Researcher: The target is a bacterial DUF1778 domain-containing protein, with this sequence: MKTQQLQIRVSPHQKAALRRLAAAADLDVSAYVLSRALPPATDRFAGVLEALHESEEPSYALAELSDLLAGWGAGEFVEGTGRADTGGLSPLVGNYVAAMVEQAAHLKGVTVPPWTRQVAPLERPWFATSMRAVRLHLLGAAPVPYKRRNLFVDAGIGARV

The starting minibinder is: MFDKLTEEEIKKLLSILGIEEEELSFLLPAIKEVFPEDEPIEDEDEYSDEFFEQFKEFLKENGKENDPKLAKNQKELIKLLVKIQAKKQNQ

This is the structural model for those sequences.
């Protein structure tokens, strides 16, 4: 999940203070620093949705959403996805977002946010490819939250929206 | 073509796809998009082999050529769907 390192230069006093504060918060030092430097889960989710509303090419924002959801624990997920504004999104992008959140909820063992049910499923099957053999593969490979929405993608293969 | 599946055909589809029976109802329209009703099948084995070769190319492009369970499941699914389509055309 976390596969990169960020190195910062600190004084001995600063290091001791960060270790003490992280321990008081029941976090390791890197988690504590991230929790103080990054926006809250609700703001991060809303920011990705805003990028989706503004983008002609949603692929980057959907990839960012995938990374965000994958990096969250159950508590951050519940906090971050409790509300969503999907009203301006295309049916394709809105269903993509809803399916990603539903799948993440299943994987984390938490309740699916109720707003996902307000996004009407696609009326016709949409496939992330024009190749018939790959479309057939996606019938089995696409997770149920996507299939239920007529959205046939593979989470391990990039989608081009 | 796929609107009148036998109970055995349904069981095979559910097993290969790894889904519950309730999920099959929302997959049938998608299956029809992959296998249009008016597409002729002259030789089932040749058609299945050509279809499967396209899938093998996809596996190579995505670095999955060494997943034998995935390839086997897809080969079985292709064969099943081609057989169903060919049977319907002979009626």
């Amino acid at each position: 999940m976390k596969t990169q390192q960020l190195q910062i230069r600190v004084s001995p006093h600063q290091k001791a203070a960060l270790r003490r504060l992280a321990a008081a918060a029941d976090l390791d030092v890197s988690a504590y620093v991230l929790s103080r430097a990054l926006p809250p889960a609700t703001d991060r989710f809303a920011g990705v949705l805003e990028a989706l509303h503004e983008s002609e090419e949603p692929s980057y924002a959907l990839a960012e959403l995938s990374d965000l959801l994958a990096g969250w624990g159950a508590g951050e997920f519940v906090e971050g996805t409790g509300r969503a504004d999907t009203g301006g999104l295309s049916p394709l992008v809105g269903n993509y977002v809803a399916a990603m959140v539903e799948q993440a909820a299943h994987l984390k063992g938490v309740t699916v946010p109720p707003w996902t049910r307000q996004v009407a499923p696609l009326e016709r099957p949409w496939f992330a490819t024009s190749m018939r053999a790959v479309r057939l593969h996606l019938l089995g490979a696409a997770p149920v939250p996507y299939k239920r929405r007529n959205l046939f993608v593979d989470a391990g293969i990039g989608a081009r929206v | 073509m796929f609107d009148k599946l036998t109970e055995e055909e349904i069981k095979k589809l559910l097993s290969i796809l790894g889904i519950e029976e309730e999920e099959l109802s929302f997959l049938l329209p998608a299956i029809k998009e992959v296998f249009p009703e008016d597409e002729p099948i002259e030789d089932e084995d040749e058609y299945s082999d050509e279809f499967f070769e396209q899938f093998k190319e996809f596996l190579k492009e995505n670095g999955k050529e060494n997943d034998p369970k995935l390839a086997k499941n897809q080969k079985e699914l292709i064969k099943l769907l081609v057989k169903i389509q060919a049977k319907k055309q002979n009626q």

Modeller: Every structure and binding effect we discuss is a prediction, and nothing has been measured.

Researcher: The first round changes Phe55 to Tyr in the binder's helix 3, where the ring rests on target His137. What happens?

Modeller: It ranks worse, so the starting design remains the reference, our best so far. Tyr55 touches target Ala133 and hydrogen-bonds to His137, while binder Gln74 loses its contact with that histidine. The hydroxyl may disturb neighbouring packing more than its bond repays.

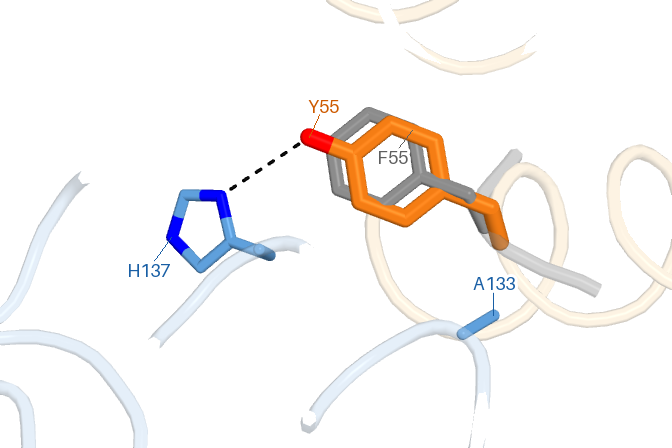
Phe55 to Tyr is shown with the old side chain gray, the new one orange, and target Ala133 and His137 blue. The close-ups each come from a single predicted structure, whose polar contacts are dashed; the description keeps to bonds found in a majority of the models.

Researcher: What about Glu23 to Ile in helix 2 with Ile78 to Lys in helix 4? The original residues touch target Val144 and Leu136, respectively.

Modeller: The pair is predicted to be very damaging. The binder cannot be placed reliably, so its new contacts are unknown. A charge beside the target's nonpolar Leu136 could be costly, but either substitution may be responsible.

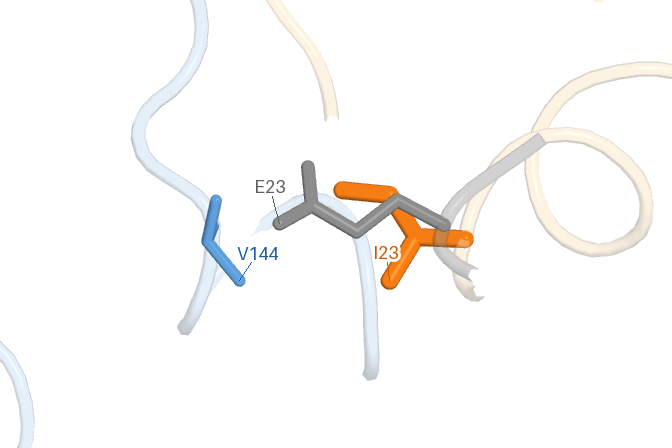
Glu23 to Ile appears near target Val144, with the variant overlaid on the earlier design's pose.

Researcher: Next is Val34 to Ile in helix 2. Valine sits against target Phe127, Arg135 and Leu136, with a backbone hydrogen bond to Arg132.

Modeller: This comes out ahead in the prediction and becomes the reference. Ile34 keeps those contacts and reaches target Leu139, while binder Ala30 gains contact with target Phe127. The extra carbon probably fills spare room in a hydrophobic patch.

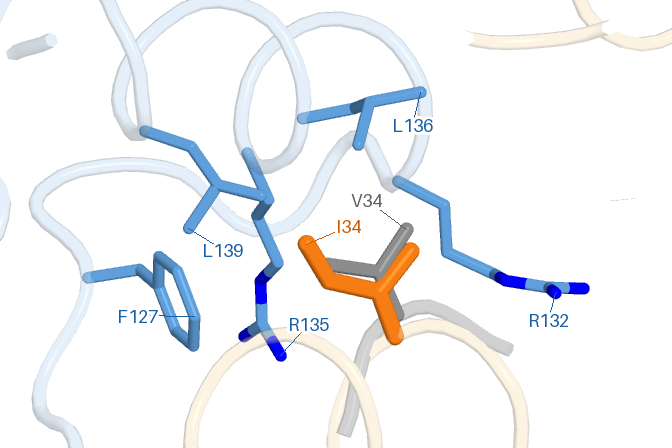
Val34 to Ile is shown among target Phe127, Arg132, Arg135, Leu136 and Leu139.

Researcher: And Gln54 to Asp in helix 3? Glutamine only grazes target Met131, Arg132 and Ala133.

Modeller: It is predicted to be tolerated, ranking about level, and the reference keeps Gln54. Aspartate lies against target Met131. With such light contact beforehand, there may be little to lose.

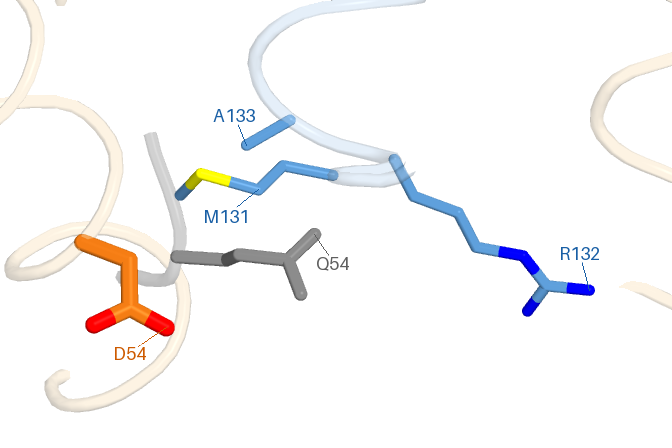
Gln54 to Asp is drawn beside target Met131, Arg132 and Ala133.

Researcher: Binder Glu39, in a loop, forms a salt bridge with target Arg132. How does Glu39 to Trp fare?

Modeller: It is far inferior by the score. Tryptophan hardly reaches the arginine, and several contacts elsewhere disappear. A bulky neutral ring seems a poor replacement for a complementary charge.

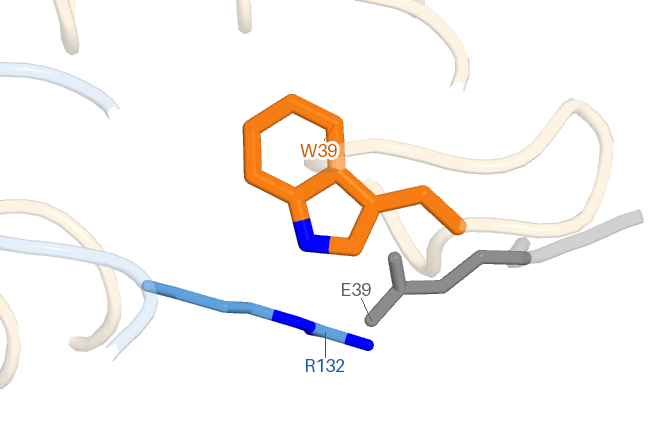
Glu39 to Trp is shown with target Arg132.

Researcher: In helix 2, binder Phe26 leans on target Lys147 and Arg148. What does Phe26 to Trp do?

Modeller: The variant comes out behind in the prediction. Trp26 meets the same two residues, while binder Ala30 loses target Phe127. In these surroundings, the larger ring may shift how the helix sits.

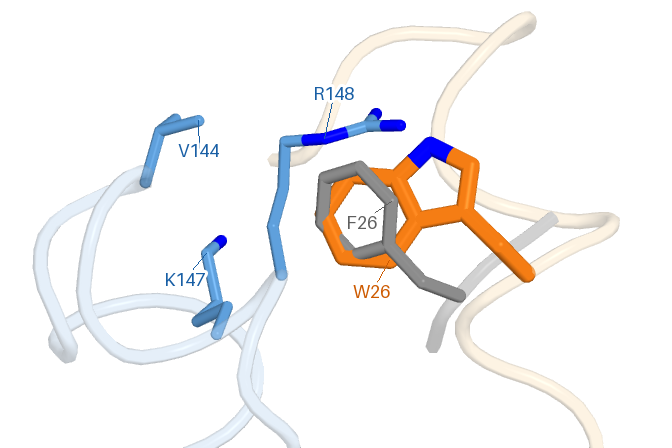
Phe26 to Trp appears beside target Val144, Lys147 and Arg148.

Researcher: What about Gln74 to Lys in helix 4, where glutamine touches target His137?

Modeller: That is predicted to be harmful. Lysine leaves the histidine and merely brushes target Gly140, and binder Ile31 and Phe51 also lose contacts. A longer, positive side chain may be ill suited to this arginine-rich surface.

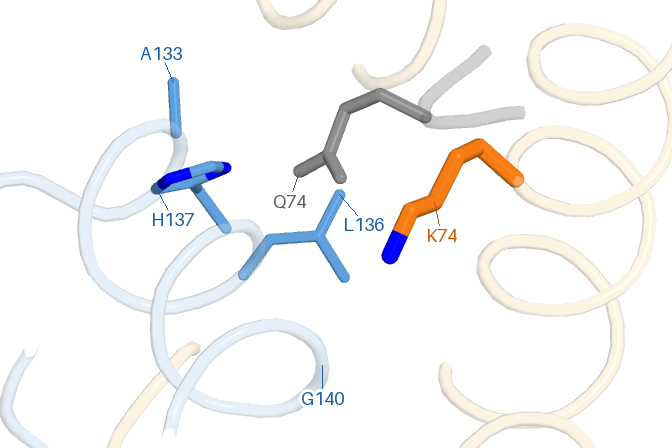
Gln74 to Lys is shown near target Ala133, Leu136, His137 and Gly140.

Researcher: This round changes Phe51 to Tyr in helix 3. The ring lies against target Arg132, Ala133 and Leu136.

Modeller: It ranks worse than the reference. Tyr51 adds a hydrogen bond to target Arg132 but loses Ala133, and binder Ile31 loses target Leu139. The site may have little room for a longer, more polar ring.

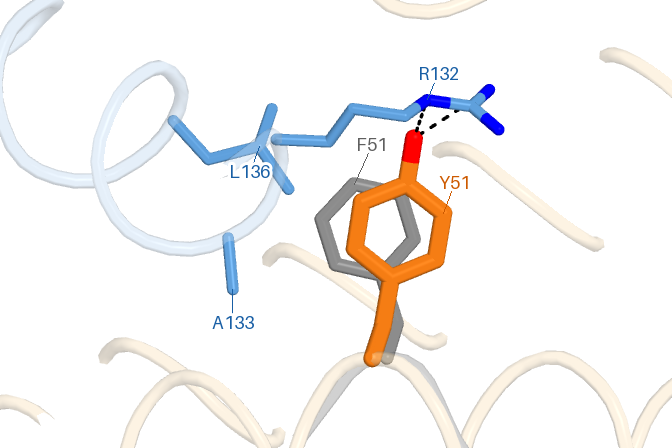
Phe51 to Tyr is drawn with target Arg132, Ala133 and Leu136.

Researcher: Suppose Phe26 to Trp comes with Leu27 to Ile in helix 2. Phe26 touches target Lys147 and Arg148, and Leu27 touches target Lys147 and Phe152.

Modeller: Together they are superior by the score, and both join Ile34 in the reference. Trp26 adds target Val144 to the ring's contacts, Ile27 switches to target Leu139, and binder Leu17 gains target Leu139 and Gly140. Since Trp26 alone ranks worse, Ile27 makes the difference here, perhaps by letting the larger ring settle. Whether Ile27 would help alone is unknown.

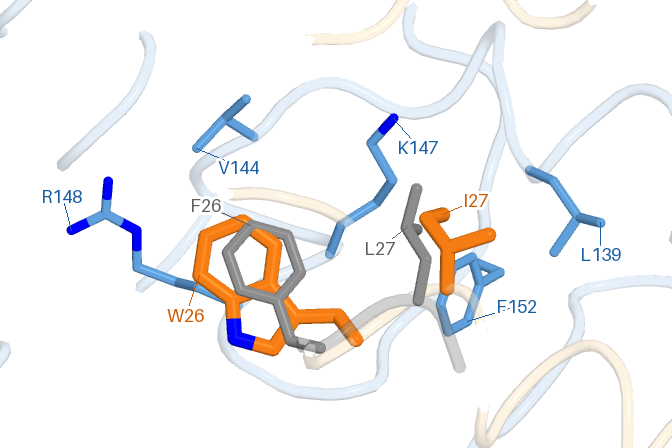
Phe26 to Trp and Leu27 to Ile are shown with target Leu139, Val144, Lys147, Arg148 and Phe152.

Researcher: Next come Phe35 to Leu in a loop and Phe58 to Met in helix 3. The first ring contacts target Arg132 and Leu136, the second target Val134.

Modeller: The prediction puts this pair far behind. Met58 retains target Val134, but Leu35 loses target Leu136 and only skims Arg132, and binder Glu39 loses its salt bridge. Phe35 may brace the loop, although the two substitutions cannot be judged separately.

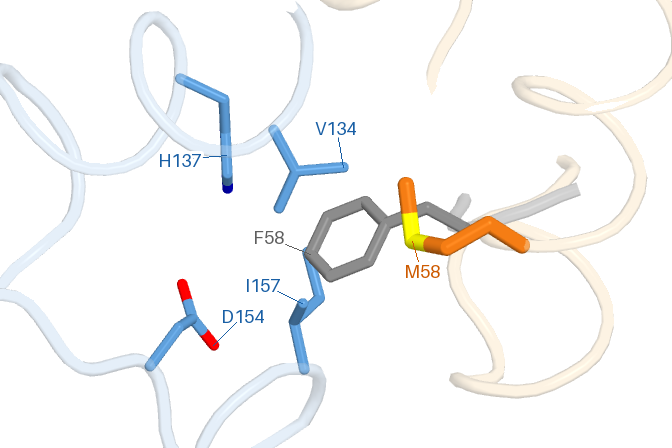
Phe58 to Met appears with target Val134, His137, Asp154 and Ile157.

Researcher: How about Ala30 to Thr in helix 2? Alanine sits against target Pro125 and Phe152.

Modeller: It ranks far worse. No dependable arrangement of the complex emerges, so contacts cannot explain the result. One possibility is that a branched, polar side chain does not fit where a methyl group does.

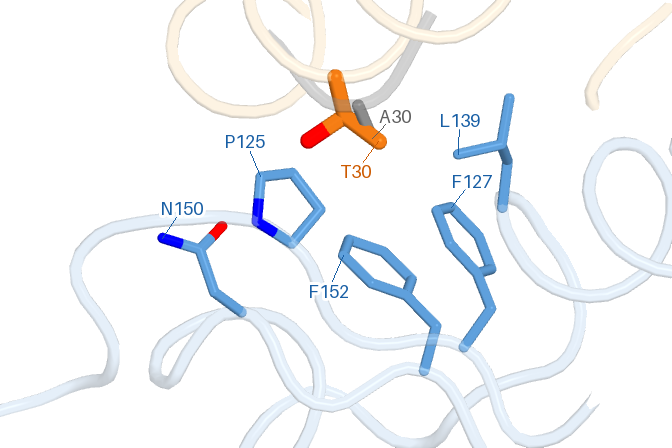
Ala30 to Thr is shown near target Pro125, Phe127, Leu139, Asn150 and Phe152.

Researcher: Binder Gln54 now rests on target Met131. What follows from Gln54 to Glu?

Modeller: It is predicted to be harmless but no real gain, so the reference stands. Glutamate makes only faint contact with the methionine. As with aspartate, the result suggests some freedom among polar residues here.

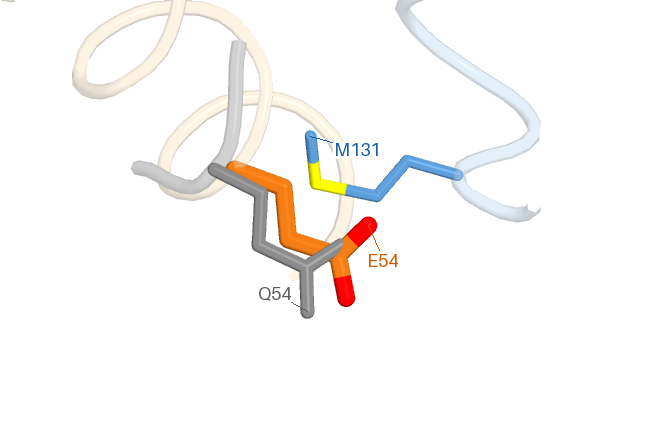
Gln54 to Glu is drawn beside target Met131.

Researcher: And Phe55 to Ile? In the current reference, this helix 3 ring touches target Ala133 and His137.

Modeller: By the score, it is inferior. Isoleucine keeps target Ala133 but loses His137. Taken with the tyrosine result, this suggests that the histidine is best matched by a flat ring without a hydroxyl.

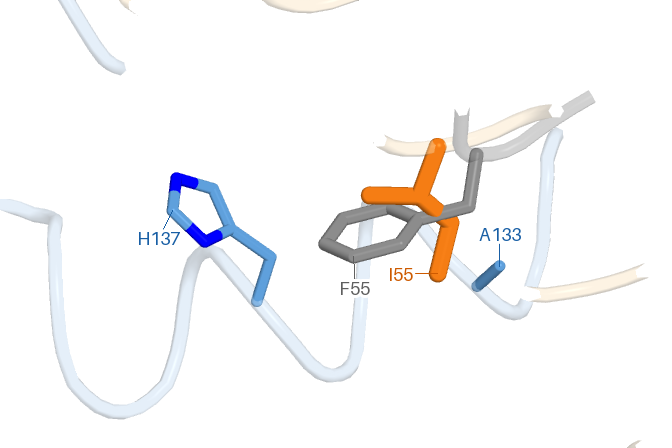
Phe55 to Ile appears with target Ala133 and His137.

Researcher: This round pairs Leu17 to Asn in helix 1 with Ile27 to Ser in helix 2. Both original residues contact target Leu139, and the leucine also meets target Gly140.

Modeller: The combination is predicted to be very harmful. Asn17 hydrogen-bonds to the backbone of target Leu136, while Ser27 scarcely reaches target Leu139. Losing the hydrophobic cover over Leu139 is a likely cause, though each substitution's share is unknown.

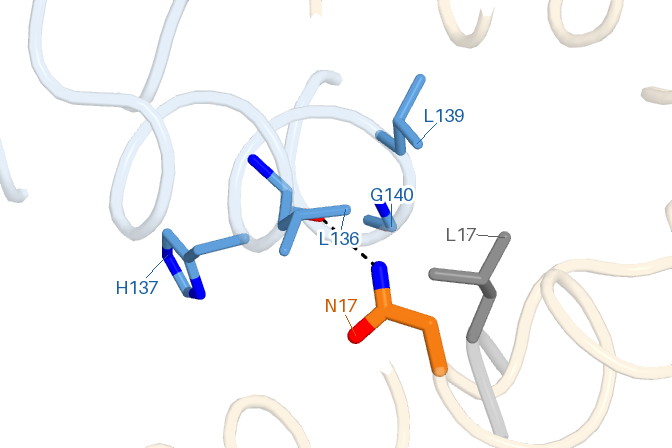
Leu17 to Asn is shown with target Leu136, His137, Leu139 and Gly140.

Researcher: What about Leu81 to Gly in helix 4? That leucine only brushes target Leu136.

Modeller: It comes out far behind in the prediction. Gly81 has no lasting contact with the target, and binder Gln74 loses a hydrogen bond to the backbone of target Ala133. The small direct contact hardly explains so large a drop; glycine may loosen the helix or the binder's core.

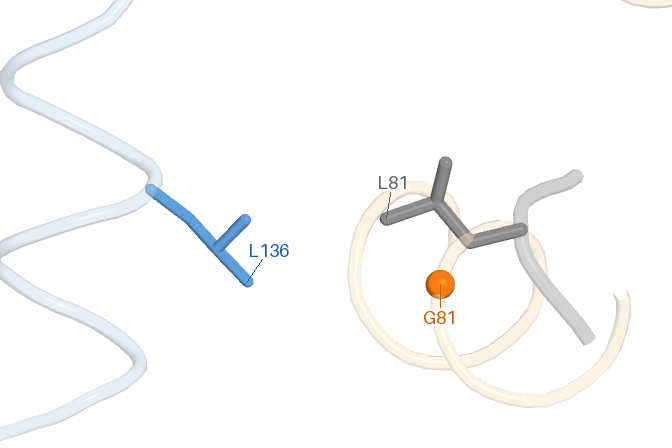
Leu81 to Gly is drawn near target Leu136.

Researcher: Next is Phe51 to Leu in helix 3, where the ring now touches target Arg132 and Ala133.

Modeller: This is predicted to be advantageous, and Leu51 enters the reference. It keeps both contacts, and binder Gln54 now hydrogen-bonds to the backbone of those same target residues, although binder Ile78 loses target Leu136. A smaller side chain may let the helix sit closer, which also fits the poorer ranking of tyrosine.

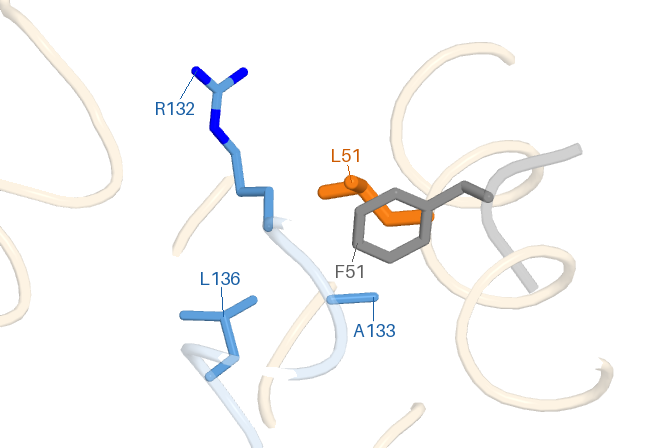
Phe51 to Leu appears with target Arg132, Ala133 and Leu136.

Researcher: What of Tyr47 to Leu in helix 3 with Lys64 to Leu in a loop? The tyrosine hydrogen-bonds to target Arg132, and the lysine has no consistent target contact.

Modeller: The pair ranks about the same and is not carried forward. Leu47 loses the bond and only grazes the arginine, while Leu64 still finds no steady partner. That hydrogen bond appears dispensable, unless the second substitution offsets its loss.

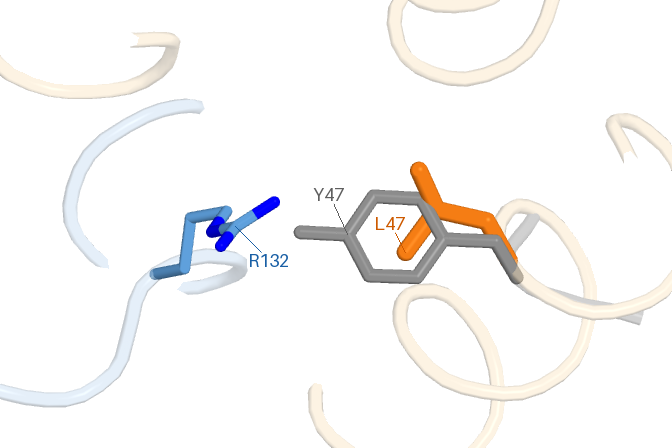
Tyr47 to Leu is shown beside target Arg132.

Researcher: Which design is best overall?

Modeller: It carries Phe26 to Trp, Leu27 to Ile, Val34 to Ile and Phe51 to Leu. It ranks far better than the start, and its interface is predicted with confidence. Its sequence is: MFDKLTEEEIKKLLSILGIEEEELSWILPAIKEIFPEDEPIEDEDEYSDELFEQFKEFLKENGKENDPKLAKNQKELIKLLVKIQAKKQNQ

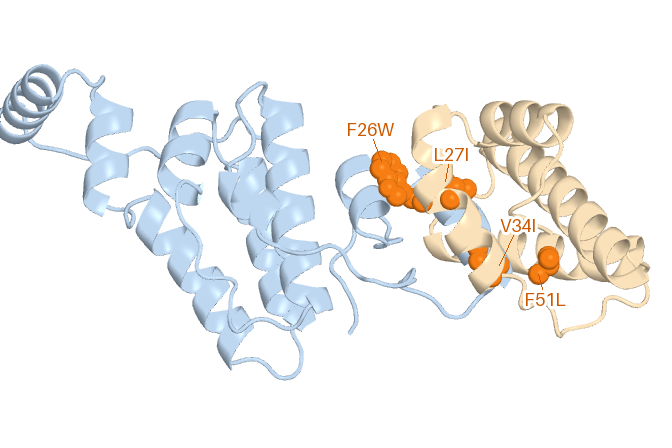
The final complex shows the target in pale blue and the binder in pale orange, with side chains that differ from the start as orange spheres.

Researcher: So what does this target want from a binder?

Modeller: The predictions favor closely fitted hydrophobic cover over target Phe127, Leu136 and Leu139, supplied by binder Leu17, Ile27, Ile31, Ile34 and Phe35. Beside that patch, they favor acidic Glu39 on the binder opposite target Arg132, and the binder's plain Phe55 ring and neutral Gln74 against target His137.

Size matters along the binder: position 30 does better small, and 51 compact and nonpolar, while tryptophan at 26 comes out ahead only alongside Ile27. Position 54 accepts glutamine or either acid.

The predictions argue against adding hydroxyls to the binder's rings at 51 and 55, making 17 and 27 polar together, putting lysine at 74 or glycine at 81, and trading the salt bridge at 39 for bulk. An added hydrogen bond does not appear to make up for disturbed packing.